Biochemist: Our target is Armadillo repeat-containing protein 1 from turkey, or a portion of it: MNSTMSEEPDALSVVNQLRDLAADPLNRRAIVQDQGCLPGLILFLDHPSPPVVHSALLALRYLAECRANREKMKGELGMMLSLQNVIQK

The starting binder is an antibody Fv: VH: EVQLVQSGAEVKEPGSSVKVSCKASGGTFSSLAISWVRQAPGQGLEWMGVIFIRLRTTNYAQKFQGRVTITADESTTTVYMELSSLRSDDTALYYCARIRMEHLSRRSEAIFFAPWGQGTLVTVSS VL: AIRMTQSPSSLSASVGDRVTITCRASQSVSSYLNWYQQKPGKAPKVLIYGASTLQSGVPSRFSGSGSGTDFTLTISRLQPEDFATYYCQQSKYLPLSFGGGTKVEIK

Computed backbone of the complex, before any changes:
């Protein structure tokens, strides 16, 4: 176990944690209202690792299950563009 | 590279509708996001809305909600903007523009309009 | 909707002058701010995107700076071909917003 280094969180670990939080309906509003979470998920959509992109898509899908979230999410131009780029070609 | 060519000028009566076309060539049509912007004589640029073609999703400026419809025809690689219930203050040049996203670094991007169509003058007689 | 306040609305300048145009957003748009140039009878063209990145082919006398809510476009030595109208645009949030424009005229 290597716990000694000043390490950045692994991207897959971070996005999986966000995905798991978003899977709970009780968390969905708070996640979208947080100033960093939605921008972070948008960044993960552009990540070179397919598992990271997949988990970001799942997180966004969970968040969109909440009707109140869909308007804020549709208003993020970068997210809409990144979603279009990763959705099945 | 992507080019946008718009339909010709139109003269319309008040209360009618206009449908302006924007034909895209180059690139992959379904990957495009196309925005519409108008400019009344002597005035600034006014954003009207956008279509995300692959997502089949639109977003309209509140001012035009209910009067504007943006659609895409993949078979002809053409985007249309239809504005209904025309009135004299709808007289303007109407532009289509492609929205581009450029990655400036691993953690930043920019989003801007390039290219623009040549513009379509719509005149609503008073 | 985010309001973009652009100033001045017009200015008169001579060839060789340094010109500064400002753009203020009603809320932070980070660096999602673009500058377009429009000449009469022509479509706008992007000069600067992402607040400070010059589009390919744009002369280095154009520069952009700022982030958040306050942005500037600077032309260091105005040339005859720079007499045009300039627009800022935020591109972070829908609906997109343009500034009101700055007409740069020959003195």

Where does it sit?

Structural biologist: On a mostly helical surface, where the target's hydrophobic Leu77, Met80 and Leu81 lie among polar residues such as Asp46 and Gln84. The heavy chain's CDR-H2 and CDR-H3 loops and the light chain's CDR-L3 supply most contacts. Every structure and binding effect here is a computed prediction, not a measurement. Numbering runs sequentially along each chain, binder residues are marked heavy or light, and each candidate is built on the template, our best design so far.

Biochemist: True or false: heavy F52L strengthens binding.

Structural biologist: False; predicted binding gets weaker. Heavy Phe52 rests against the target's Leu77, Met80 and Leu81. Leucine keeps the latter two and reaches Gln84, but loses Leu77. The broad ring probably spans this hydrophobic patch better.

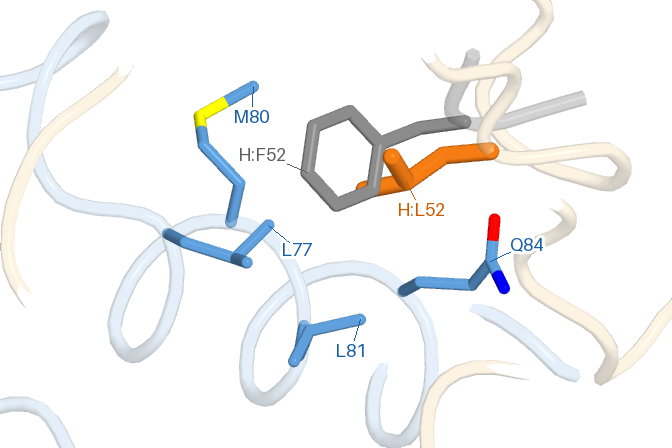
Heavy F52L, with the old side chain gray, the new one orange, and target Leu77, Met80, Leu81 and Gln84 blue. These views use one predicted model apiece and draw its polar contacts as dashes; a bond that most other predictions lack is treated as absent in the text.

Biochemist: Is heavy L55F with light K92Y better, worse or the same as the template?

Structural biologist: Far worse, by prediction. Heavy Leu55 nestles among target Met80, Leu83, Gln84 and Ile87, while light Lys92 hydrogen-bonds to target Leu77, backbone to backbone. The candidate cannot be placed reliably, so its contacts offer no explanation, and neither swap can be singled out.

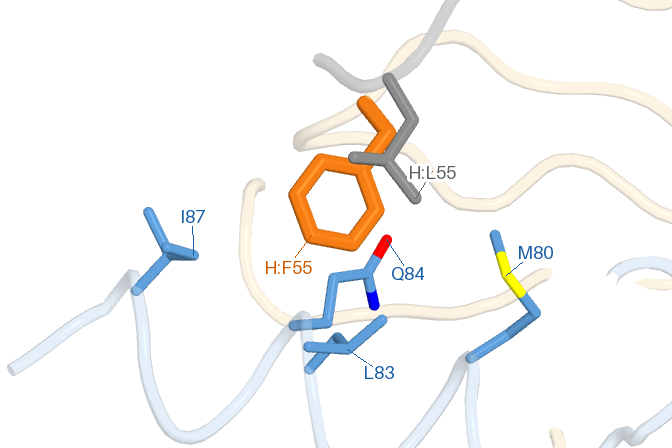
Heavy L55F beside target Met80, Leu83, Gln84 and Ile87.

Biochemist: Do light Y32F and light K92R weaken or strengthen the grip?

Structural biologist: They strengthen the modelled grip, and this candidate becomes the template. The contacts hardly explain why. Light position 32 has no consistent target partner before or after, and light Arg92 keeps lysine's backbone bond. Heavy Glu109 now leans on target Leu43, but the credit belongs to the pair of swaps.

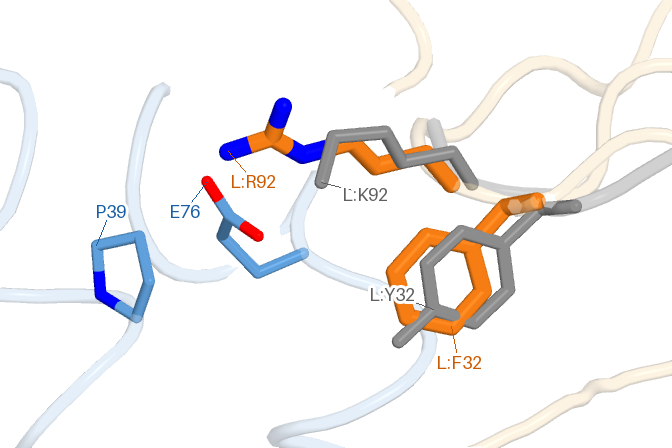
Light K92R and Y32F with target Pro39 and Glu76.

Biochemist: Evaluate heavy I111V plus light R92W against that template.

Structural biologist: It is expected to underperform. The shorter valine still meets target Leu77 and Leu81, but light Trp92 only grazes Leu77, without the backbone bond. Heavy Ile99 also loses that leucine, although light Tyr93 gains contacts nearby. A looser fit around target Leu77 may be the cost, from either swap.

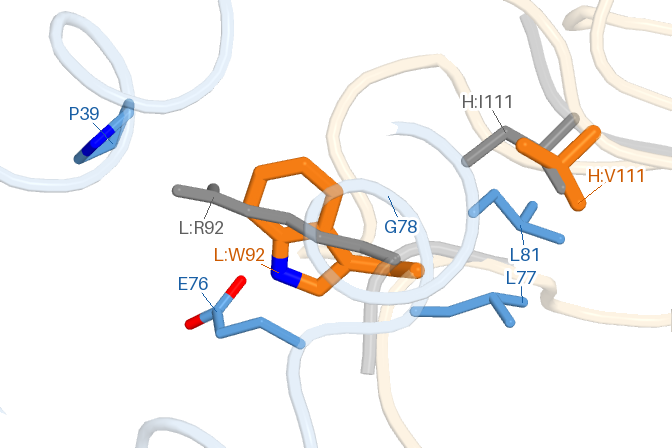
Heavy I111V and light R92W with target Glu76, Leu77 and Leu81.

Biochemist: Quick check on heavy F52Y with heavy L55D: gain, loss or wash?

Structural biologist: A large predicted loss. Tyrosine keeps the ring's contacts and adds target Gln84. Aspartate hydrogen-bonds to Gln84 but gives up leucine's hydrophobic packing, and the backbone bonds from heavy Ser31, Leu32 and Ile53 to that glutamine vanish. A charge beside target Met80 and Leu83 is a plausible culprit, though it isn't tested alone.

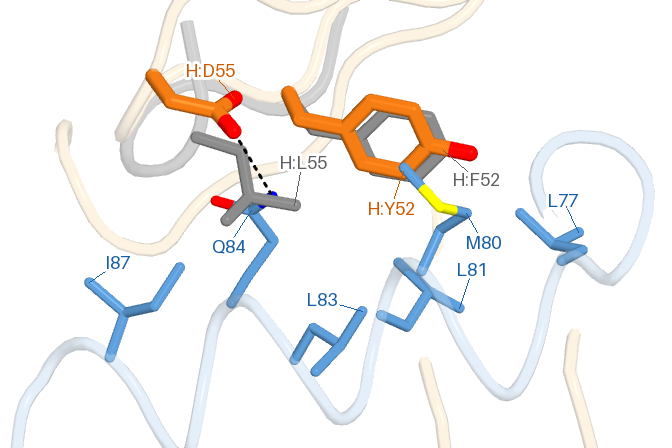
Heavy F52Y and L55D with target Leu77, Met80, Leu83 and Gln84.

Biochemist: Give me a call on heavy E109Y with light S91L: keep, cut or indifferent?

Structural biologist: Indifferent; computed binding is flat, so the template stays. Heavy Glu109 sits near target Asp46, negative against negative. Tyrosine removes that pairing and lies against target Pro39, Ile42 and Leu43. Light position 91 only brushes target Leu77 either way. Extra contacts need not add up to an improvement.

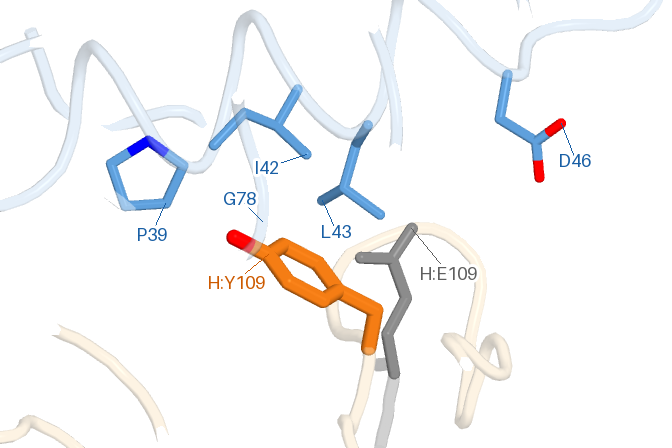
Heavy E109Y near target Pro39, Ile42, Leu43 and Asp46.

Biochemist: True or false: light L94H improves binding.

Structural biologist: False; predicted binding is much weaker. Light Leu94 covers target Gly75 and Leu77 and shares a backbone hydrogen bond with the glycine. Histidine retains just a faint touch on Gly75, and light Arg92 loses its backbone bond too. I infer that the hydrophobic side chain seats this loop so its backbone can pair with the target's.

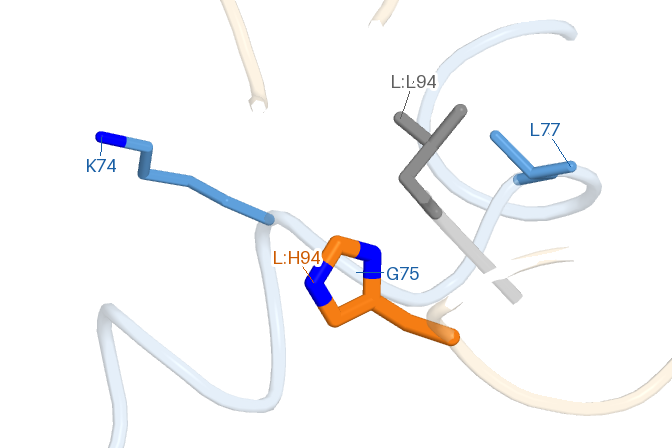
Light L94H beside target Lys74, Gly75 and Leu77.

Biochemist: Is heavy E109I better, worse or the same?

Structural biologist: About the same in the prediction. Isoleucine skims target Ile42 and Leu43, and heavy His103 gains a hydrogen bond to target Asp46. Simply removing the negative charge near that aspartate appears insufficient.

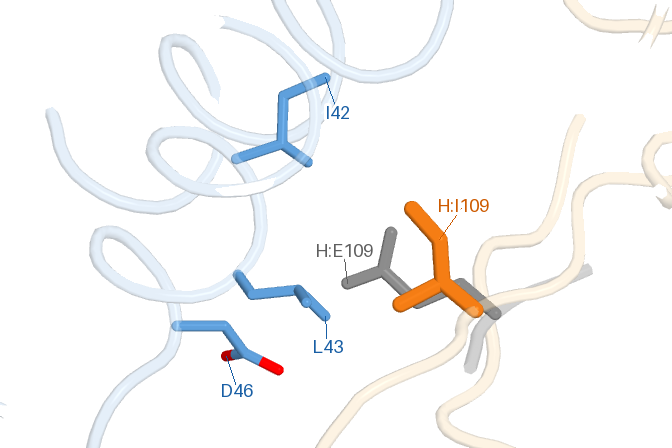
Heavy E109I near target Ile42, Leu43 and Asp46.

Biochemist: Do heavy R106S and light L94I loosen or tighten the grip?

Structural biologist: Neither; the modelled grip is essentially unchanged. Heavy position 106 scarcely reaches target Leu43 with either residue. Light Ile94 preserves leucine's packing against target Gly75 and Leu77, along with the backbone bond, so a similar branched hydrophobic side chain seems acceptable.

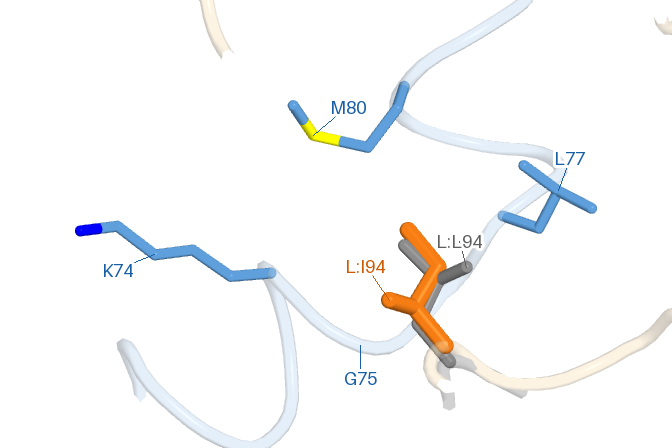
Light L94I with target Gly75, Leu77 and Met80.

Biochemist: Evaluate light S91D together with light R92L.

Structural biologist: It is predicted to fall far below the template. Light Ser91 sits at the edge of target Leu77, and light Arg92 bonds to that residue's backbone. Aspartate might be unwelcome beside a hydrophobic side chain, but this candidate's position is too uncertain to confirm that or to separate the swaps.

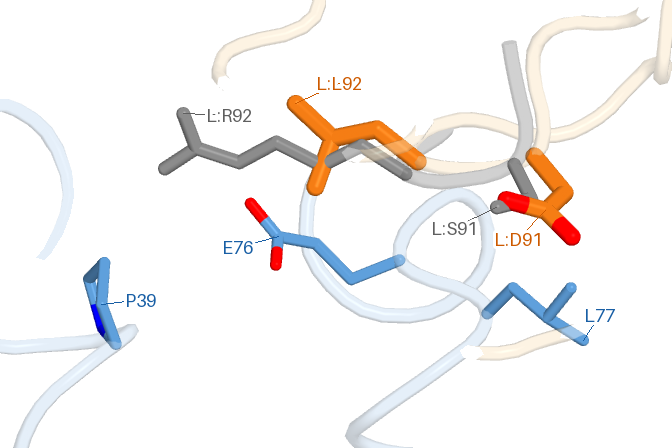
Light R92L and S91D with target Pro39, Glu76 and Leu77.

Biochemist: Heavy H103R: gain, loss or wash?

Structural biologist: A computed wash. Histidine rests against target Asp46, and arginine turns that contact into a salt bridge. The attraction may only repay the cost of stripping water from the charges and ordering a long side chain.

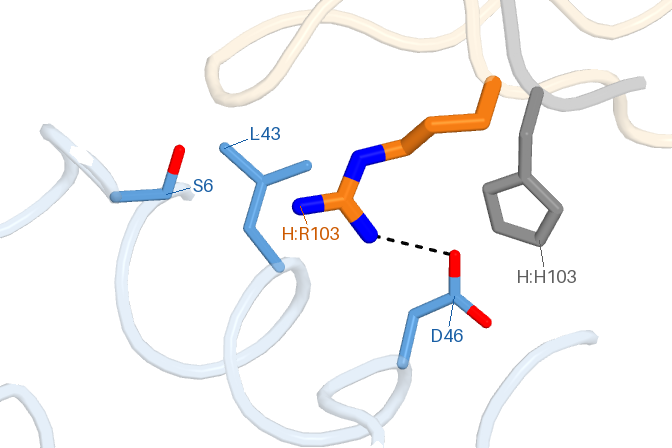
Heavy H103R near target Ser6, Leu43 and Asp46.

Biochemist: Your call on heavy R107Y: keep, cut or indifferent?

Structural biologist: Indifferent; expected binding is level, and arginine stays. Both residues make only glancing contact with target Leu43, which suggests this position contributes little in the template.

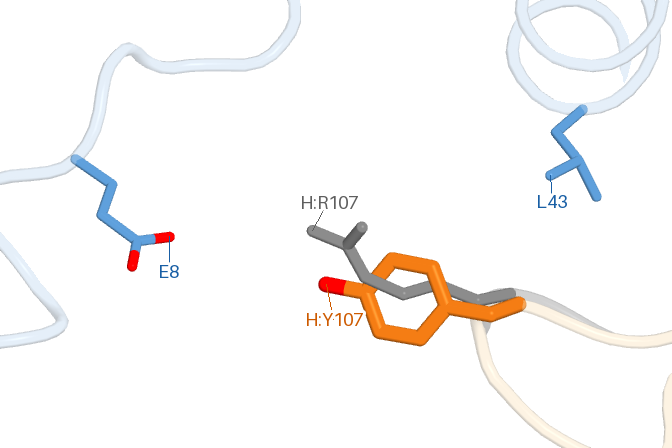
Heavy R107Y with target Glu8 and Leu43.

Biochemist: True or false: heavy R56G strengthens binding.

Structural biologist: False; predicted binding is essentially unchanged. Neither residue holds a lasting target contact. Neighbouring heavy Thr57 slips off target Met80, apparently at little cost.

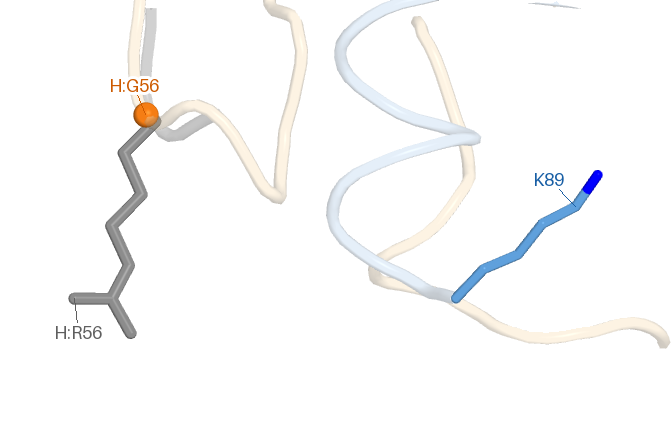
Heavy R56G with target Lys89.

Biochemist: Is heavy S108G with light L94R better, worse or the same?

Structural biologist: Worse, as modelled. Glycine loses only serine's marginal touch on target Leu43. Light Arg94 still lies against target Gly75 and Leu77 and bonds to Gly75, but no longer backbone to backbone. Despite new contacts elsewhere, heavy Ile99 leaves target Leu77 and heavy Ile111 leaves target Leu81. That fits a hydrophobic preference at light position 94, although the glycine could also unsettle CDR-H3.

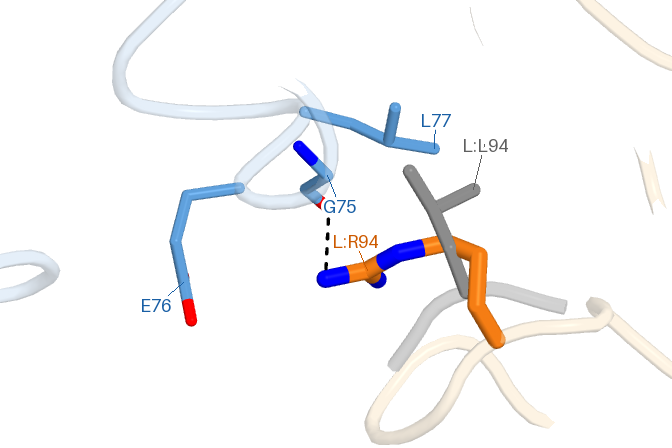
Light L94R near target Gly75, Glu76 and Leu77, with the old binder laid onto the new pose.

Biochemist: Does heavy E109K weaken or strengthen the grip?

Structural biologist: It strengthens the predicted grip, making this the new template. Where glutamate touches target Leu43 and faces a like charge, lysine forms a salt bridge with target Asp46 and a hydrogen bond with target Ser82. Heavy His103 also bonds to Asp46, but it does so in the tyrosine and isoleucine candidates without a net gain. Lysine's own polar contacts are therefore the likelier explanation.

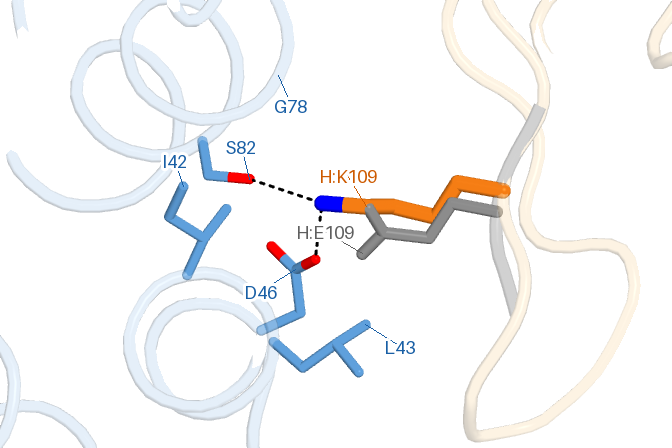
Heavy E109K with target Leu43, Asp46 and Ser82.

Biochemist: Which design is best overall?

Structural biologist: That one, carrying light Y32F, light K92R and heavy E109K. It is predicted to bind far better than the start, with a confidently modelled interface. Its sequence is: VH: EVQLVQSGAEVKEPGSSVKVSCKASGGTFSSLAISWVRQAPGQGLEWMGVIFIRLRTTNYAQKFQGRVTITADESTTTVYMELSSLRSDDTALYYCARIRMEHLSRRSKAIFFAPWGQGTLVTVSS VL: AIRMTQSPSSLSASVGDRVTITCRASQSVSSFLNWYQQKPGKAPKVLIYGASTLQSGVPSRFSGSGSGTDFTLTISRLQPEDFATYYCQQSRYLPLSFGGGTKVEIK

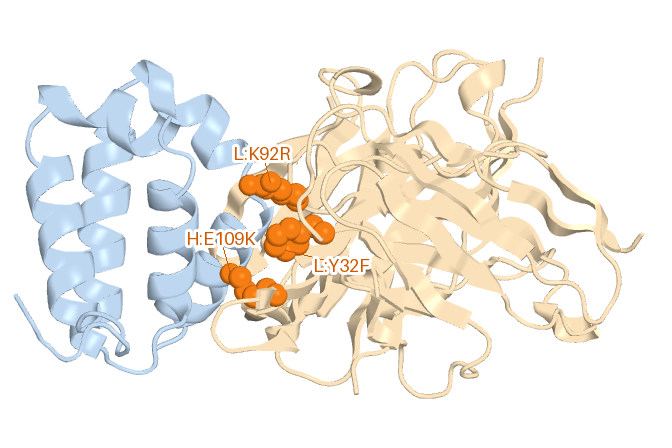
The final complex, with the target pale blue, the binder pale orange and side chains that differ from the start as orange spheres.

Biochemist: So what does this target want from a binder?

Structural biologist: The predictions favor a hydrophobic cover over target Leu77, Met80 and Leu81: an aromatic ring at heavy 52, leucine at heavy 55, and leucine or isoleucine at light 94, supported by heavy Ile111 and light Leu96. They favor intact backbone hydrogen bonds on both sides, from CDR-H1 and CDR-H2 to target Gln84, and from light 92 and 94 to target Leu77 and Gly75. Light Arg92 does well in company with light Phe32. At heavy 109, lysine facing target Asp46 beats the acidic and neutral residues tried, while the swaps at heavy 56, 103, 106 and 107 make little difference.

They disfavor shrinking heavy Phe52 to leucine and placing histidine at light 94. With less certainty, because those swaps come in pairs, they also argue against aspartate or phenylalanine at heavy 55, aspartate at light 91, aromatics or leucine at light 92, and arginine at light 94.